Mutating an antibody Fv against a PRD domain protein

The starting design is an antibody Fv that sits on a largely helical surface of a PRD domain protein (TIGR03582 family) from Dielma fastidiosa. Nothing here was measured: all structures and effects on binding are computational predictions.

Target: MKLKYLDTILNNSDVSAEVSEEIVRCMKQVDEKLKQLKIEFSDENAEMVFTNHLVALTKRILSKEFIPDLDDSLMEGVSLQAMQLSEELVKDLFESHGCEVNKSELFLVATHIQLYLENRKDGKNNE

Starting Fv: VH: EVQLVESGGGVVQPGRSLRLSCAASEFTFSKYGMHWVRQAPGKGLEWVALISSDGKRKYYADSVKGRFTISRDNSKNTLYLQMNSLRAEDTAVYYCARGSQIGAPAAGGMDVWGQGTTVTVSS VL: EIVMTQSPAFMSATPGDKVNISCKASQDVLQYLNWYQQKPGEAAIFIIQEALLRAPGISPRFSGSGYGTDFTLTINNIESEDAAYYFCLQGLFYPLTFGGGTKVEIK

Folding the sequences together gives this model.
């Protein structure tokens, strides 16, 4: 996760300085988890969009205002591996803020992880 | 260089049917949800339909529900819109568009659009 | 159905101006708000993804802001090639819904 994405996103987000600082702290913890899981995006746009999603998720965690339950059809195209990595990546973010892990939020994170997995393992075996 | 090319537009009488096609290239078609969007002459954009990457889930605007069917053939990298019981108000340019996120309905929007194909419904 | 209300419907701007276009959702759509530019006779172009992020290749003169129900597209230092219709789209709830559009003219 690159700090330049985070600066851009937060400058456009209209959050207080206090909330902005908490988001930065949370994103550093998630970045450490990304390194432990060896998740690296080769596509800069995909990494930027994922970072924006994680910031939005963190904002929802801080306000305790989560997305509604999503239809099971939204889980198509997302592997069990992507869902497991999603939970490993953000479980502590939920729990450290007194929130139960939200399935719909995990699924949305997993759609970004699935893109990473497809770019790495895309039948070509050289990602 | 992702490309979407629509075809199958034309002039038809009310009550008739027409099938639109959208040929996709330069990306893995089967990993993406796909949309149809239309624009009546001099009007704004209207979302018409979405189909999931595996083709099992389909969503429609109320204005076309029951008359239009979205479908896809992942082996041919092609998206379809079957339009039945056409009405004058269906007259529009029809665009196909790729959903920007794998496996999501349209959460990230539509990042690649075709140039459109024109459907005119008149007597 | 979520109604997306854009304002103004029309505006004229002078090259170099800063322009703001508003999009208001009838319900909370979180960050799932996208912006499109459409020139007459052409397909729409994706300019802002998920409220805040420029799409690839989009001039840094464009920026997006907002969350929930109130969103803004900003065009800094507007240029003649920016004359177009601008549409917002919410992508969280079916049916997906566009705003009514904003026509921007450059004098």

Numbering runs sequentially along each chain, and binder residues are marked VH or VL. In CDR-L1, VL Gln31 hydrogen-bonds to target His53 and Arg60, while VL Leu30 lies against Arg60 and Ile67. CDR-L2 covers target Asn12, Met48, Val49 and Asn52. VH Lys31 forms salt bridges with target Glu118 and Asp122, and VH Ile102 rests on Leu115. Each mutant is compared with the template, the best design up to that point.

VH Arg57Gln ranks far better. The CDR-H2 arginine touched target Ser73 and formed a salt bridge with Glu76; glutamine keeps only an uncharged contact with Glu76. The Fv repositions, bringing VH Ile102 and VL Glu50 against target Val49 and adding a backbone hydrogen bond between VH Ile102 and target His112. The new seating may be worth more than the salt bridge. This mutant becomes the template.

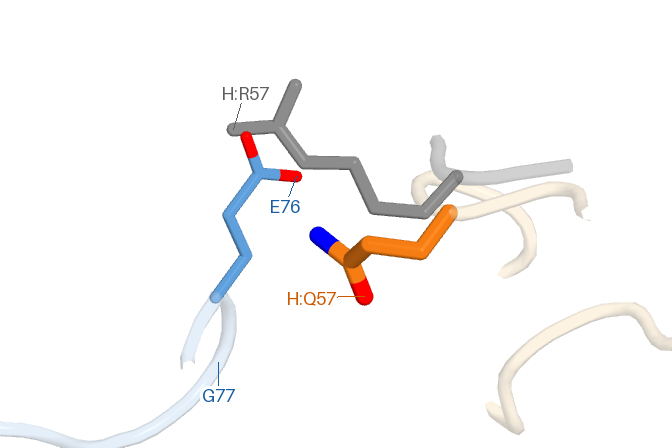
VH Arg57Gln near target Glu76 and Gly77, with the old binder overlaid on the new pose; the old side chain is gray, the new one orange and target residues blue. These views use one predicted model apiece and draw its polar contacts as dashes; only those that persist from model to model count as bonds in the text.

VL Glu50Ile ranks far worse. The CDR-L2 glutamate lay against target Val49 and shared a backbone hydrogen bond with Asn52. With isoleucine, the model cannot place the Fv reliably. A branched hydrophobic residue may suit this partly polar spot poorly, but there are no dependable contacts to confirm that.

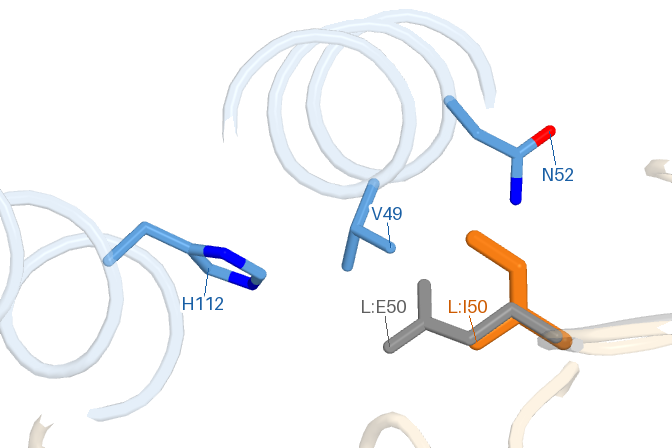
VL Glu50Ile with target Val49, Asn52 and His112.

VH Gly103Pro leaves predicted binding essentially unchanged. The CDR-H3 glycine only grazed target Thr111, His112 and Leu115, whereas proline meets Gly77. VH Ala104 gains target Phe107, and VH Ile102 trades Val49 and His112 for Leu115. Gains and losses appear to cancel, and the template stays.

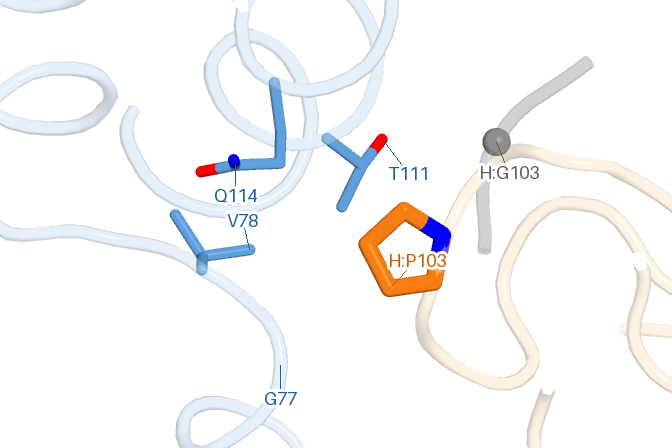
VH Gly103Pro near target Gly77, Val78, Thr111 and Gln114, with the old binder overlaid on the new pose.

With VL Phe93Val, predicted binding is reduced. The CDR-L3 phenylalanine rested on target Leu70, while valine finds no lasting partner, probably because it is too short to reach that loop. VH Ile102 again exchanges target Val49 and His112 for Leu115.

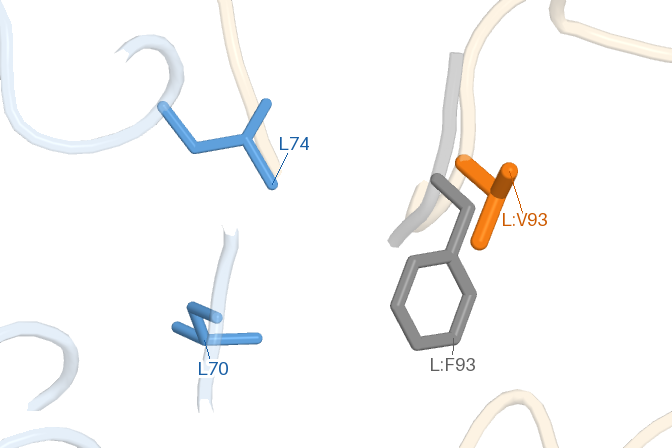
VL Phe93Val with target Leu70 and Leu74.

VL Gln31Tyr + VL Leu53Gln underperforms badly in silico. The pair replaces the glutamine that hydrogen-bonded to target His53 and Arg60 and the leucine that covered Met48, Val49 and Asn52. No trustworthy binding mode emerges, and either mutation, or both, could be responsible.

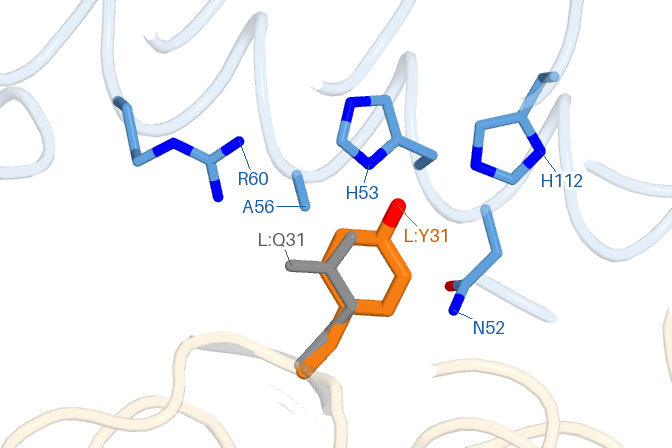
VL Gln31Tyr near target His53, Ala56 and Arg60, with the mutant overlaid on the template's pose.

VL Leu30Ile is expected to reduce affinity sharply. Both isomers touch target Ile67, yet the Fv moves. VH Gln101 loses target Leu115 and VH Ile102 loses Val49 and its bond to His112, while VH Ser52 gains Glu76 and VL Phe93 gains Pro68. Branching nearer the backbone may disturb how CDR-L1 sits, though the local contact does not explain so large a drop.

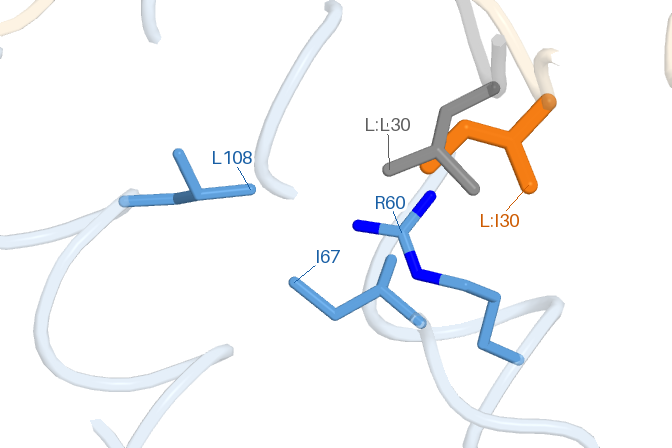
VL Leu30Ile with target Arg60, Ile67 and Leu108.

VL Leu53Ala ranks worse. Leucine spanned target Met48, Val49 and Asn52, but alanine reaches only Val49. As the Fv resettles, VL Leu52 swaps its backbone hydrogen bond with target Asn12 for contacts with Ile9 and Asn52, and VH Asp54 approaches the like-charged target Glu76. The leucine's bulk seems to help seat CDR-L2.

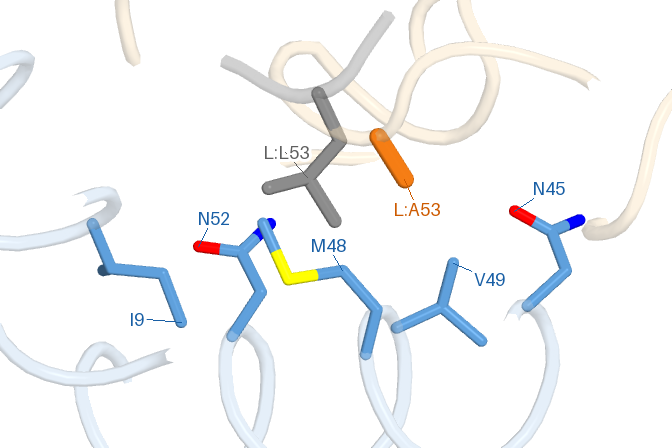
VL Leu53Ala with target Met48, Val49 and Asn52.

VH Ala104Val underperforms the template in silico. Valine turns a glancing touch on target Thr111 into a full contact. However, VH Gln101 leaves target Leu115, and VH Ile102 moves onto it from Val49 and His112. Extra bulk here may cost the neighbouring CDR-H3 residues more than it adds.

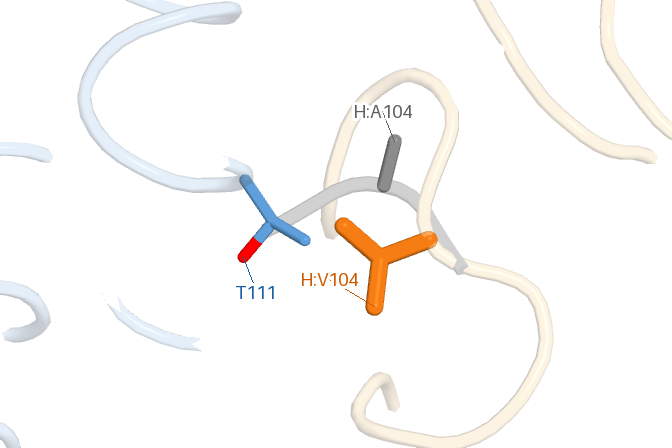
VH Ala104Val with target Thr111.

Predicted binding is improved by VL Leu30Tyr. Where leucine touched only target Ile67, tyrosine spans Arg60, Ile67 and Pro68; a flat aromatic ring is a plausible match for proline and for the arginine's long side chain. The Fv adjusts so that VH Tyr59 meets target Leu74 and VH Ile102 lies on Leu115 and Glu118 instead of Val49, while VH Gln57 and VH Gln101 let go of Glu76 and Leu115, respectively. The tyrosine joins the template.

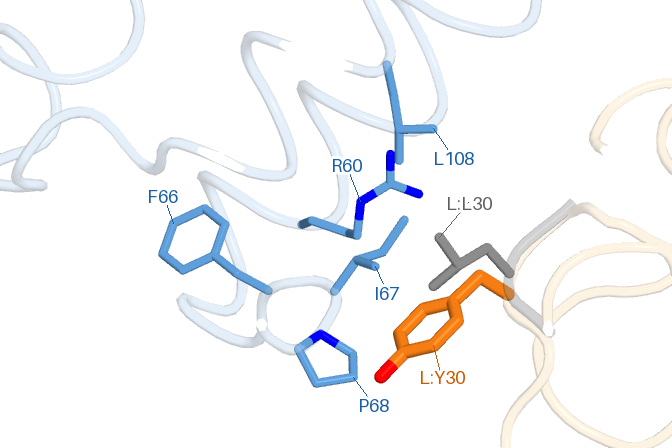
VL Leu30Tyr with target Arg60, Phe66, Ile67 and Pro68.

VH Pro105Met + VL Tyr30Ser ranks worse. In CDR-H3, methionine reaches target Phe107, where proline merely brushed Leu74. Serine, however, gives up the ring's contacts and scarcely reaches target Arg60 and Ile67. That loss is the likelier cause, although the pair does not separate the two effects.

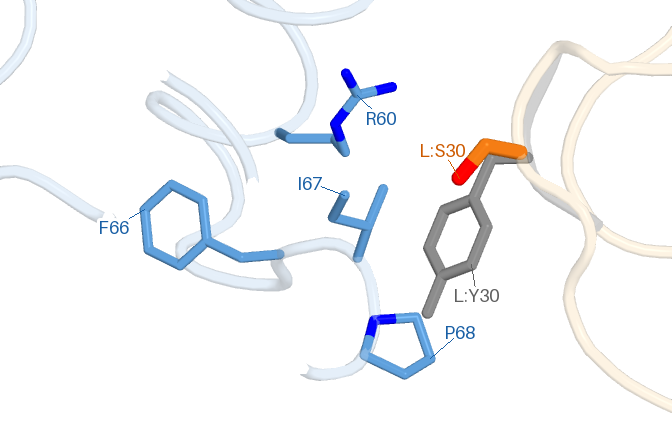
VL Tyr30Ser with target Arg60, Phe66, Ile67 and Pro68.

For VL Tyr30Glu, predicted binding is greatly reduced. Glutamate could in principle pair with target Arg60, but no salt bridge forms. It only skims Arg60 and Ile67 and loses Pro68, suggesting that a negative charge cannot stand in for the ring's nonpolar surface.

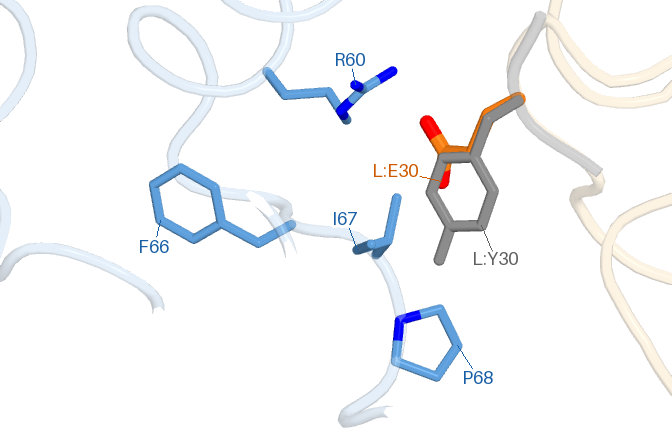
VL Tyr30Glu with target Arg60, Phe66, Ile67 and Pro68.

VH Pro105Trp + VL Leu92Phe is expected to enhance affinity. The proline and leucine hardly reached target Leu74 and Ile67, respectively. Now tryptophan lies against target Leu74 and Phe107, and the CDR-L3 phenylalanine against Ile67 and Pro68. VH Lys31 also gains a hydrogen bond to the backbone of target Glu118. Both aromatics appear to fill loosely occupied hydrophobic space, though neither can be credited alone. Both enter the template.

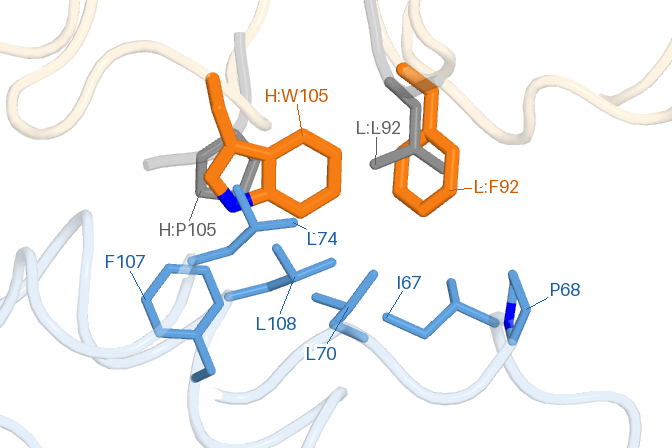
VH Pro105Trp + VL Leu92Phe with target Ile67, Pro68, Leu74 and Phe107.

VL Tyr30Ile ranks far worse. In this template, tyrosine covers target Ile67 and Pro68. Isoleucine touches Arg60 and Ile67 but misses Pro68, and VH Lys31 loses its bond to the target Glu118 backbone. Isoleucine has now fared poorly here in two settings, so shape seems to matter beyond hydrophobicity.

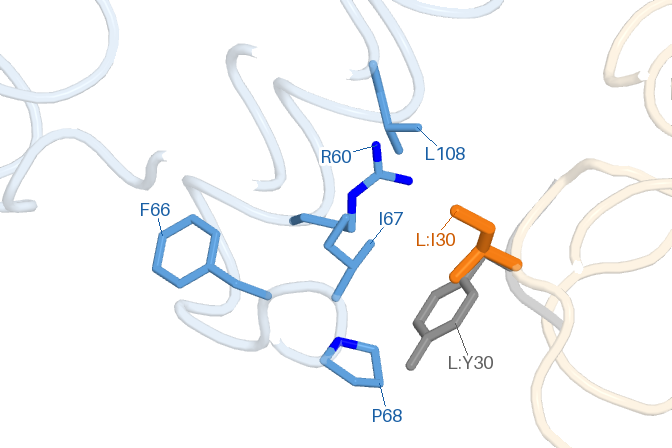
VL Tyr30Ile with target Arg60, Ile67 and Pro68.

VL Tyr30Gly + VL Leu53Arg falls far behind in silico. Glycine strips away the ring that lay on target Ile67 and Pro68, while arginine puts a charge where leucine covered Met48, Val49 and Asn52. The model finds no convincing placement for the Fv, so each mutation's share is unknown.

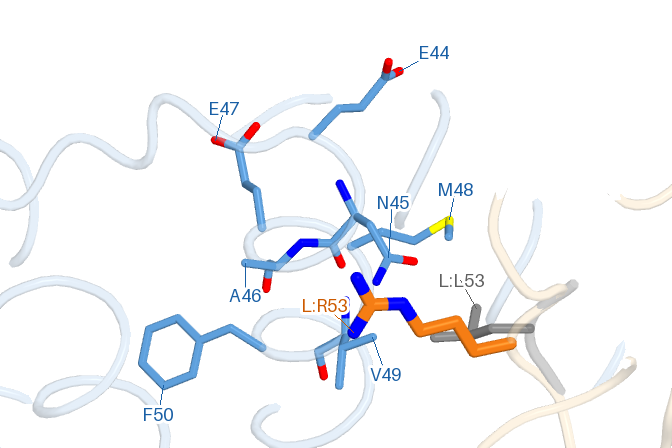
VL Leu53Arg near target Asn45, Met48 and Val49, with the mutant overlaid on the template's pose.

VL Tyr30Lys + VL Tyr32Trp is expected to reduce affinity. Lysine leaves target Ile67 and Pro68 and lies against Arg60, itself positively charged. Tryptophan keeps target Leu108 and adds Ile67, but touches His53 without the hydrogen bond that VL Tyr32 made. VL Phe92 also loses target Ile67, and the VH contacts with Glu118 thin out. Either mutation could contribute to the decline.

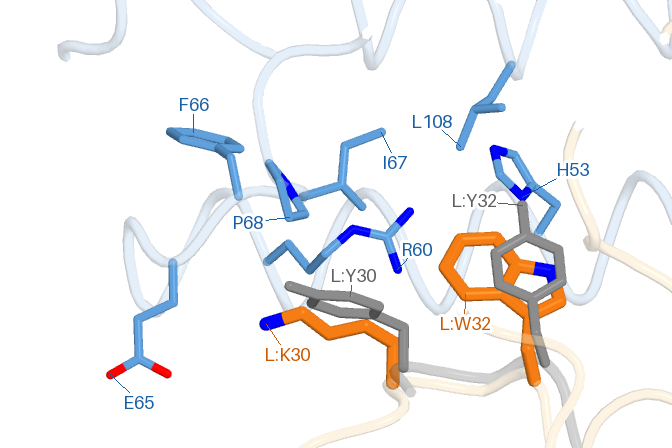
VL Tyr30Lys + VL Tyr32Trp with target His53, Arg60, Ile67, Pro68 and Leu108.

VL Phe93Asn ranks worse. In this template, phenylalanine rests on target Pro68, whereas the small polar asparagine holds no stable contact. VL Tyr32 also loses target His53 and Leu108. As with valine, the result suggests that this position needs a large side chain to reach the target loop.

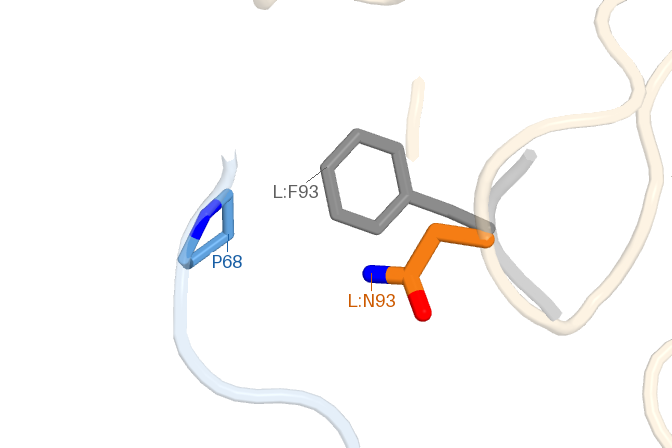
VL Phe93Asn with target Pro68.

With VH Ile102Leu, predicted binding is about the same. Both isomers lie against target Leu115 and Glu118, although VH Lys31 loses its bond to the Glu118 backbone. This site seems tolerant of either branching pattern, and the template keeps isoleucine.

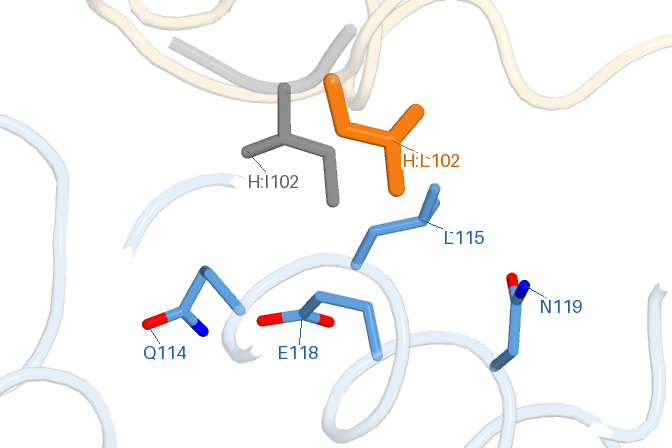
VH Ile102Leu with target Gln114, Leu115, Glu118 and Asn119.

The best design overall carries VH Arg57Gln + VH Pro105Trp + VL Leu30Tyr + VL Leu92Phe. It ranks far better than the starting Fv, and its interface is modelled with confidence.

Final Fv: VH: EVQLVESGGGVVQPGRSLRLSCAASEFTFSKYGMHWVRQAPGKGLEWVALISSDGKQKYYADSVKGRFTISRDNSKNTLYLQMNSLRAEDTAVYYCARGSQIGAWAAGGMDVWGQGTTVTVSS VL: EIVMTQSPAFMSATPGDKVNISCKASQDVYQYLNWYQQKPGEAAIFIIQEALLRAPGISPRFSGSGYGTDFTLTINNIESEDAAYYFCLQGFFYPLTFGGGTKVEIK

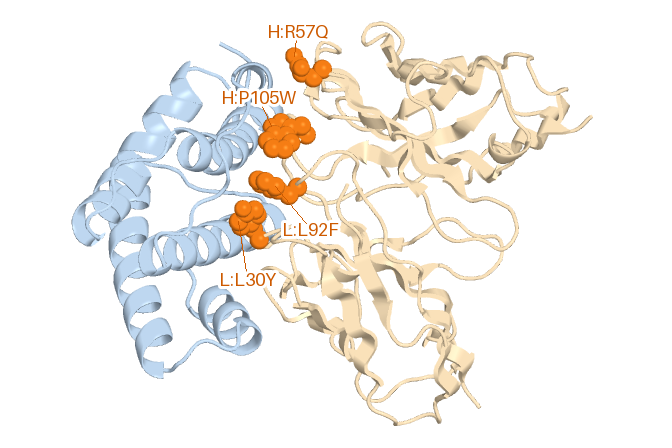
The final complex, with the target pale blue, the binder pale orange and the side chains that differ from the start as orange spheres.

The predictions favor aromatic side chains over the target's hydrophobic loop and the helical surface nearby: VL Tyr30, VL Phe92 and VL Phe93 around target Ile67 and Pro68, and VH Trp105 on Leu74 and Phe107. VL Phe92 and VH Trp105 are supported only as a pair. At VH 57, the model prefers neutral glutamine to arginine, despite the lost salt bridge.

The favored design keeps VL Leu53 over target Met48 and Val49, VL Glu50 beside Asn52, and isoleucine at VH 102 against Leu115, where leucine does about as well. Its polar anchors include VL Gln31 and VL Tyr32 at target His53, VL Gln31 and VL Tyr67 at Arg60, and VH Lys31 at Glu118 and Asp122, though none was mutated alone. The predictions argue against isoleucine or glutamate at VL 30 and, less directly, small residues or lysine there. They also disfavor isoleucine at VL 50, valine at VH 104, and shrinking VL Leu53 or VL Phe93.